# Sequence changes in a minibinder against STAT3-like protein

The target was signal transducer and activator of transcription 3-like, from Euteleostomi.

Target sequence: MGLRENMAGKGFSFWVWLDNIIDLVKKYILALWNEGYIMGFISKERERAILSTKPPGTFLLRFSESSKEGGVTFTWVEKDISGKTQIQSVEPYTKQQLNNMSFAEIIMGYKIMDATNILVSPLVYLYPDIPKEEAFGKYCRPESQEHPEADPEDLELQVRSF

Starting binder sequence: SIVARFRAAFPEWTLRGRRYPDGFLAVVLISPSGREDVVPASLRNPKTGEVRYAPFSDLEDEEFEEIDVEELEQ

Folding the sequences together gives this model.
């Protein structure tokens, strides 16, 4: 029978990590997991290989092995100013962060500053080619049951909620 | 076992087994939409002692034999 088997180069058990990943999925991203949108168990090397053949804006979701608590991250393709393909990632989102933020909304709202100081949305297509709005739009909802304070000039009640 | 964990957690998913030429075993997770994800059922290559890690397995490019998932529960 297997003893506790550590992940390579790590000081923690694969089984502890796997149980934490399963818990993360069940509590915070189950719908996305059941859709099959999370590749999960792909290596960084394999991730880079498959993304390098894809157009800019293609991204993929995987589990992080950087700590025993686990996490989920996304990696995307972009072109730099010289036209060269670059592969970028974010720091993994932990269970604590996902308790406070919907992963679908994180993906849909993720922005970076481009070279001209303009916020742009670098995520466009969920690997292999699904537009992010198609994949994630139905999971993005206002938390409030009331109409949001979207336009203070046009609110009939002129009430600002903060 | 890895099979027991995934069956308990994700009953809507389909599981299949794979055996690779070096004797590695893997479980394939098949989503309700049909997307496959391969997770090593064994972390050590029994022939060489080399450790392959989920999610860092490169088994997807190797030939494999499909096996009954029950063989992974050993």
């Amino acid at each position: 029978m297997g003893l506790r088997e550590n992940m390579a180069g790590k000081g923690f058990s694969f089984w502890v990590w796997l149980d934490n990943i399963i818990d993360l999925v069940k509590k915070y991203i189950l719908a996305l997991w059941n859709e099959g949108y999370i590749m999960g168990f792909i290596s960084k090397e394999r991730e880079r290989a498959i993304l390098s053949t894809k157009p800019p804006g293609t991204f993929l979701l995987r589990f992080s092995e950087s700590s025993k608590e686990g996490g989920v991250t996304f990696t995307w393709v972009e072109k730099d100013i010289s036209g060269k393909t670059q592969i970028q990632s974010v720091e993994p989102y932990t269970k604590q962060q996902l308790n406070n933020m919907s992963f679908a909304e994180i993906i849909m709202g993720y922005k970076i500053m481009d070279a001209t100081n303009i916020l742009v949305s670098p995520l466009v297509y969920l690997y292999p080619d699904i537009p992010k709005e198609e994949a994630f739009g139905k999971y993005c909802r206002p938390e409030s049951q009331e109409h949001p304070e979207a336009d203070p000039e046009d609110l009939e009640l002129q009430v600002r909620s903060f | 076992s890895i099979v027991a964990r995934f069956r308990a957690a994700f009953p809507e998913w389909t599981l299949r087994g794979r055996r690779y030429p070096d004797g590695f075993l893997a479980v394939v997770l098949i989503s309700p939409s049909g997307r496959e994800d391969v997770v090593p059922a064994s972390l050590r290559n029994p022939k060489t002692g080399e450790v392959r890690y989920a999610p860092f397995s490169d088994l997807e490019d190797e030939e494999f034999e499909e096996i009954d998932v029950e063989e992974l529960e050993q």

The effect of each swap was inferred from predictions, so structures and outcomes alike were computed rather than measured.

## 1. I2V, L15I and D37T

With I2V, L15I and D37T, predicted affinity increased, and this design became the running best. On the binder's third strand, Asp37 had rested against target Phe41, whereas Thr37 hydrogen-bonded to the backbone of target Met39. In the first helix, binder Val2 kept target Trp15 and exchanged Leu18 for Phe14; binder position 15 made no lasting contact. Removing a charge beside an aromatic ring may have helped, but no swap was isolated.

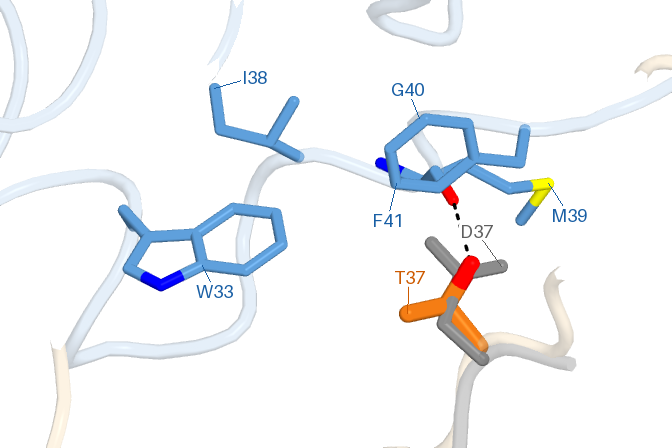
D37T, with the old side chain in gray, the new in orange, and target residues including Met39 and Phe41 in blue. Only one of the repeated predictions is pictured each time, with dashes for its possible hydrogen bonds; the discussion ignores those that don't recur across predictions.

## 2. R5Y, F10W and D58Y

The swaps R5Y, F10W and D58Y were computed to be strongly unfavorable, and the binder could not be placed reliably. In the running best, binder Arg5 had formed a salt bridge with target Asp19, and binder Asp58 a hydrogen bond with target Ser43. Binder Phe10 had nestled among target Ile22, Val25, Lys26, Leu30 and Trp33, where tryptophan may have been too bulky.

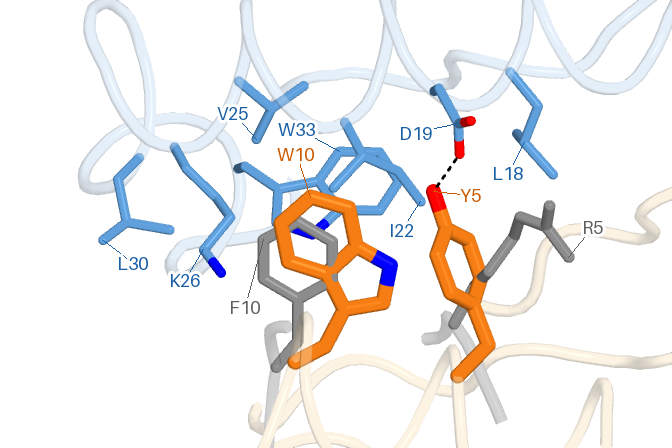
F10W and R5Y with target residues including Asp19, Ile22 and Trp33.

## 3. V28S and V51L

Adding V28S and V51L gave a better predicted binder, which became the running best. Binder loop residue Leu51 reached target Glu5, plausibly through its extra carbon, while strand position 28 remained without steady contact. Binder Arg5 and Ala9 also gained packing against target Ile22 and Lys26, respectively, although binder Leu29 and Tyr53 lost contacts.

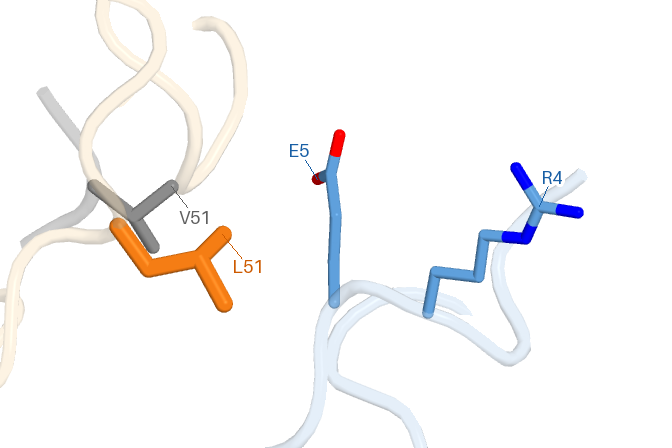
V51L beside target Arg4 and Glu5.

## 4. L25S, R44I and S57A

The design carrying L25S, R44I and S57A underperformed the running best in silico. None of these binder positions had more than grazed the target, yet the pose shifted and binder Phe10 lost target Lys26 and Leu30. That rearrangement may have been the cost.

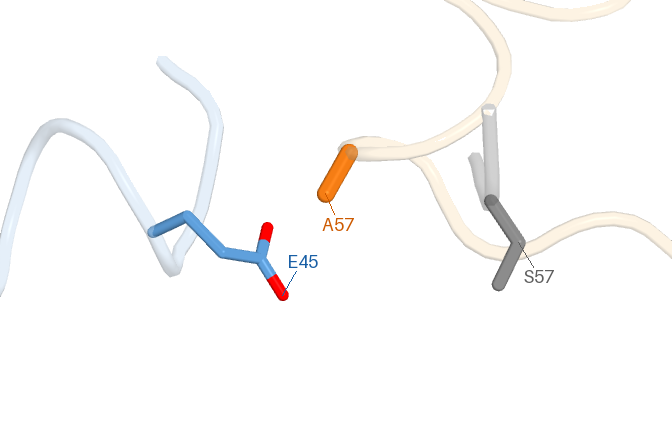
S57A near target Glu45, with the old binder superimposed on the new pose.

## 5. L25S, I30T and V39P

Combining L25S, I30T and V39P left predicted affinity about level, and the running best stood. Binder Val39 had lain against target Phe41; in a different pose, Pro39 met target Phe14. Binder positions 25 and 30 made no steady contact. Proline often disrupts strands, and the contacts did not explain this tolerance.

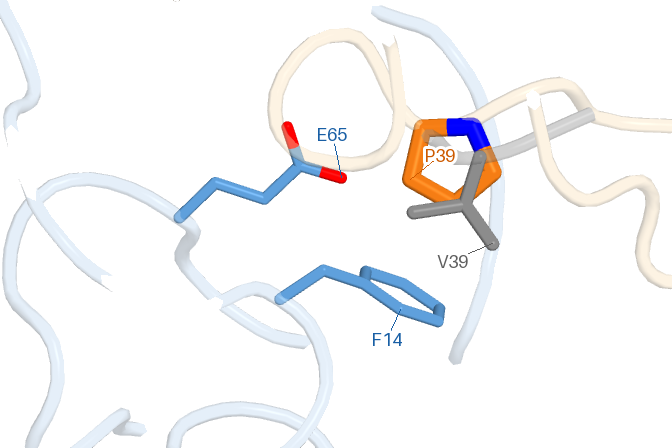
V39P with target Phe14 and Glu65, the old binder overlaid on the new pose.

## 6. V2I, F6L and E60D

Predicted affinity decreased sharply with V2I, F6L and E60D. From the first helix, binder Phe6 had engaged target Leu18, Ile22 and Phe41, but Leu6 only brushed Ile22. Binder Ile2 preserved the packing at its position and Asp60 the salt bridge to target Arg46, making loss of the aromatic ring the likeliest cause.

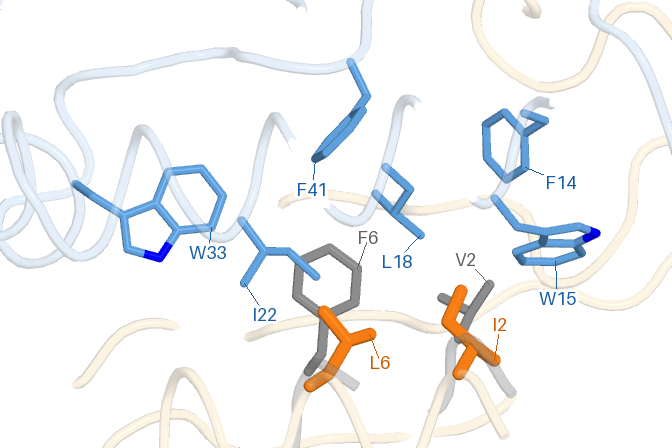
V2I and F6L with target residues including Trp15, Leu18, Ile22 and Phe41.

## 7. A41V, L43I and S57F

The loop swaps A41V, L43I and S57F produced a poorer predicted binder. Binder Leu43 had contacted target Glu5 and Phe14, its backbone hydrogen-bonding to Glu5; Ile43 held neither, perhaps because branching near the backbone altered the loop. Binder positions 41 and 57 had at most glancing contacts.

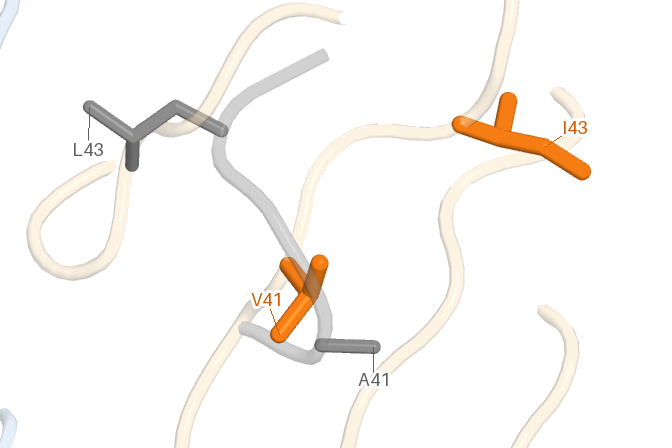
L43I and A41V, with the old binder overlaid on the new pose and no target residue near enough to draw.

## 8. I30T and S57A

With I30T and S57A, the design was predicted to bind more weakly. Binder position 30 made no steady contact and Ala57 only skimmed target Ser43, offering little local explanation. Elsewhere, binder Val2, Ala9 and Ser42 lost interactions with target Leu18, Lys26 and Glu5, respectively.

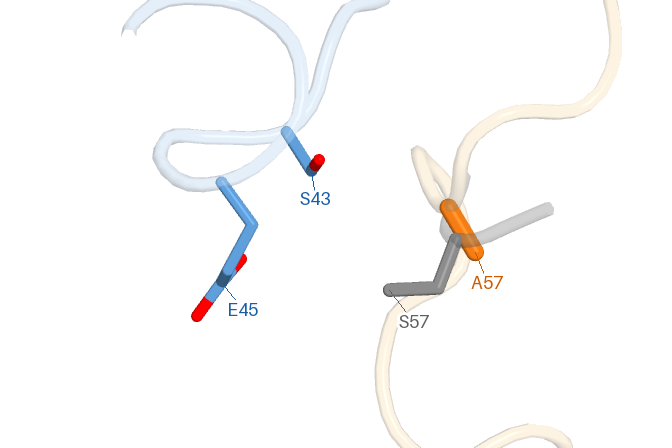
S57A beside target Ser43 and Glu45.

## 9. F6H, R35H and F56T

The design with F6H, R35H and F56T greatly underperformed in silico and had no dependable pose. Binder loop residue Phe56 had spanned target Trp17, Phe41, Ile42, Ser43 and Glu65, while binder Arg35 had leaned on target Gly36. Making both Phe6 and Phe56 smaller and more polar probably removed much of the binder's hydrophobic anchoring.

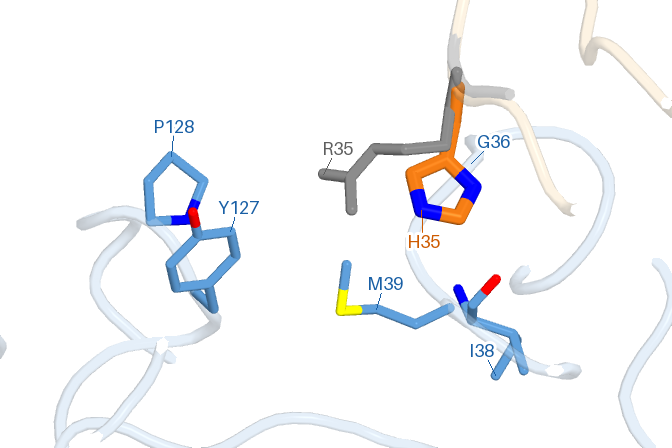
R35H with target residues including Gly36 and Met39, the variant overlaid on the earlier design's pose.

## 10. F6D and F56L

Together, F6D and F56L were computed to be highly unfavorable. The binder adopted another pose, in which its Asp6 merely grazed target Trp15 and Asp19, and its Leu56 target Met39 and Phe41. A carboxylate presumably suited the hydrophobic patch poorly, and leucine may not have matched a ring's broad face.

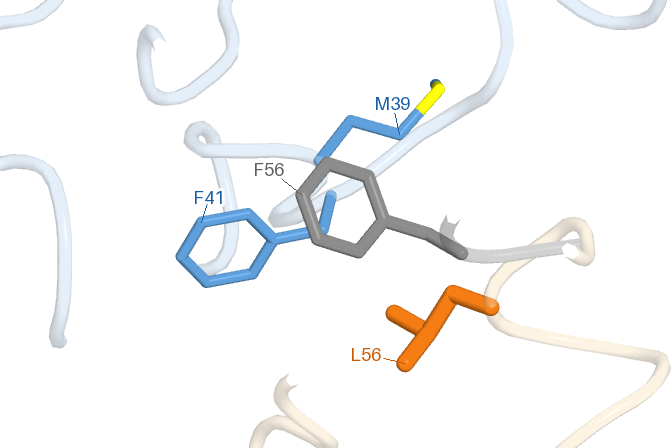
F56L near target Met39 and Phe41, with the old binder superimposed on the new pose.

## 11. S42E and S57G

Predicted affinity decreased with S42E and S57G. Binder Ser42 had hydrogen-bonded to target Glu5 and sat against Trp15; Glu42 only brushed target Gly2, and binder Leu43 lost its backbone hydrogen bond. A longer, acidic side chain may have been repelled by Glu5. Binder Gly57 remained peripheral.

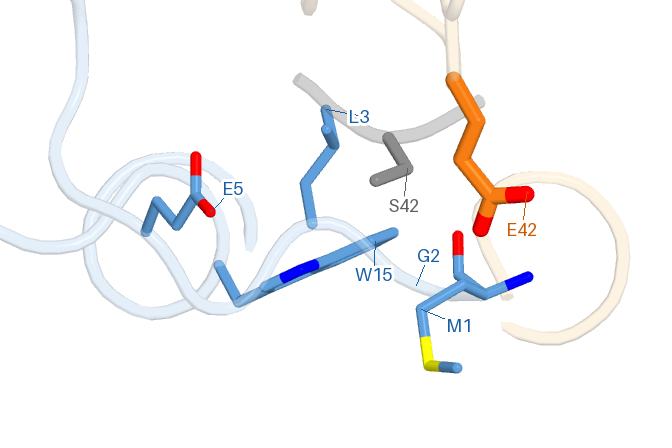
S42E with target residues including Gly2, Glu5 and Trp15.

## 12. A9G and S31P

Introducing A9G and S31P gave a much poorer predicted binder. Binder Gly9 retained little of alanine's packing against target Lys26, Pro31 made no steady contact, and nearby binder Ser33 lost its hydrogen bond to the backbone of target Glu35. Glycine in a helix and proline in a strand may also have destabilized the fold.

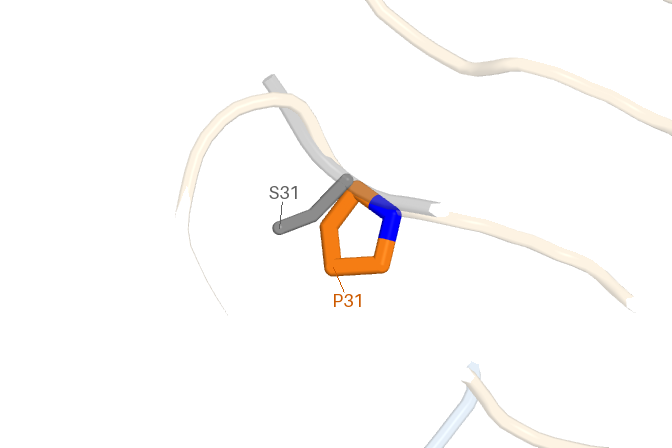
S31P, with the old binder overlaid on the new pose and no target residue within drawing range.

## 13. V2I, T37N and L51E

The design bearing V2I, T37N and L51E was predicted to bind more weakly. Binder Ile2 kept the same partners, and Asn37 retained hydrogen bonds to the target backbone while adding packing against target Trp33 and Phe41. Binder Glu51, however, replaced packing against target Glu5 with a nearby like charge, suggesting repulsion.

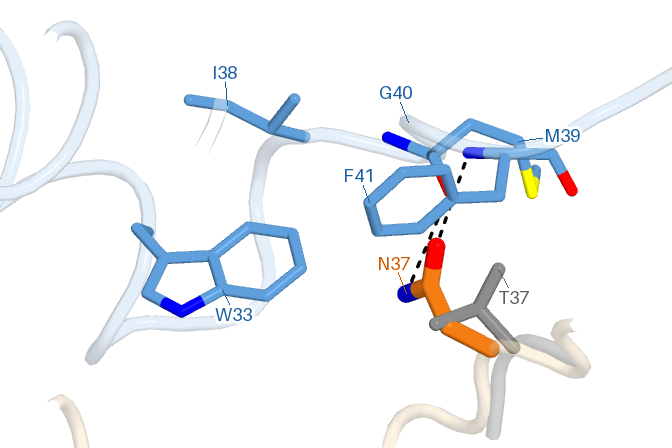
T37N with target residues including Trp33, Met39 and Phe41.

## 14. A4R and S57A

The pair A4R and S57A was computed to be roughly neutral and was not kept. Binder helix position 4 had no lasting contact before or after, and Ala57 only skimmed target Ser43, suggesting that the serine hydroxyl contributed little.

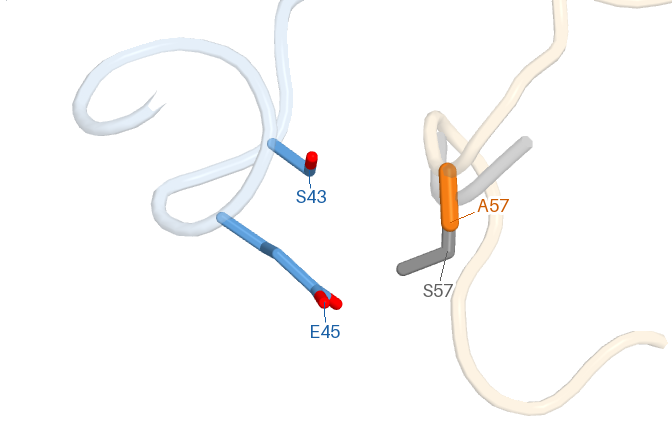
S57A with target Ser43 and Glu45.

## 15. V38I and S57A

With V38I and S57A, the design roughly matched the running best in silico and did not replace it. Valine and isoleucine at binder strand position 38 both just grazed target Phe41, so the added carbon apparently found little to fill. Binder Ala57 again stayed marginal.

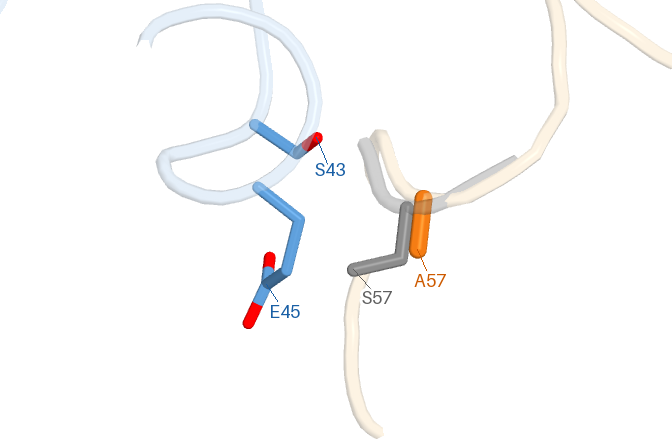
S57A near target Ser43 and Glu45.

## 16. R5M and R35Q

Predicted affinity was essentially unchanged by R5M and R35Q, and the running best was retained. Binder Met5 lacked the salt bridge to target Asp19 but lay against Trp15, Leu18, Asp19 and Ile22, so nonpolar packing may have compensated. Binder Gln35 met target Gly36 as arginine had.

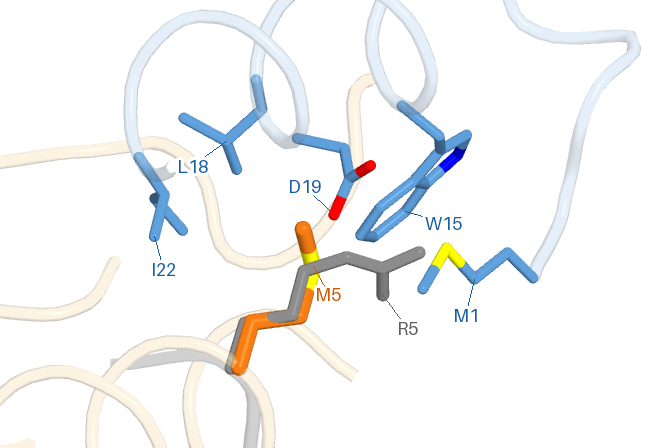
R5M with target residues including Trp15, Leu18, Asp19 and Ile22.

## The final design and what the predictions favored

Design 3 was best overall, carrying I2V, L15I, V28S, D37T and V51L. It was predicted to bind far more tightly than the start, with a confidently modelled interface.

Final binder sequence: SVVARFRAAFPEWTIRGRRYPDGFLAVSLISPSGRETVVPASLRNPKTGELRYAPFSDLEDEEFEEIDVEELEQ

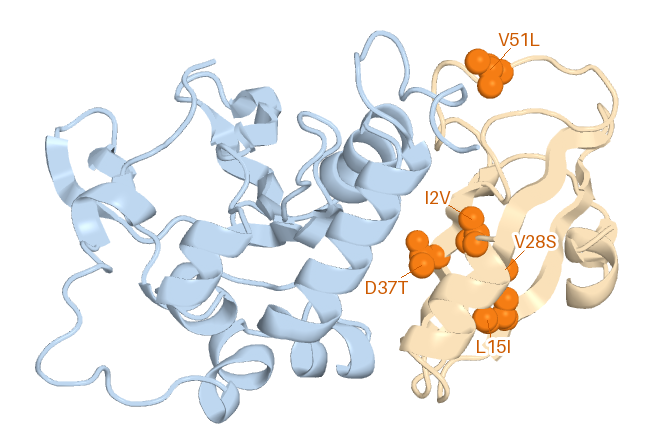
The final complex, with the target pale blue, the binder pale orange and side chains differing from the start as orange spheres.

The predictions favored phenylalanine at binder positions 6, 10 and 56, covering the target's hydrophobic surface around Trp17, Leu18, Ile22, Trp33 and Phe41. Around these anchors, they favored a neutral hydrogen-bonding side chain at binder position 37, and binder Ser42, Leu43 and Leu51 against target Glu5. Binder position 5 accepted a long side chain with or without charge. Binder Trp13 on target Trp33 and binder Glu60 and Asp61 opposite target Arg46 also featured, though their importance was untested.

Because swaps came in groups, individual preferences remained inferences. The predictions disfavored designs that replaced the phenylalanines, put acidic residues near target Glu5, or combined glycine at binder position 9 with proline at 31.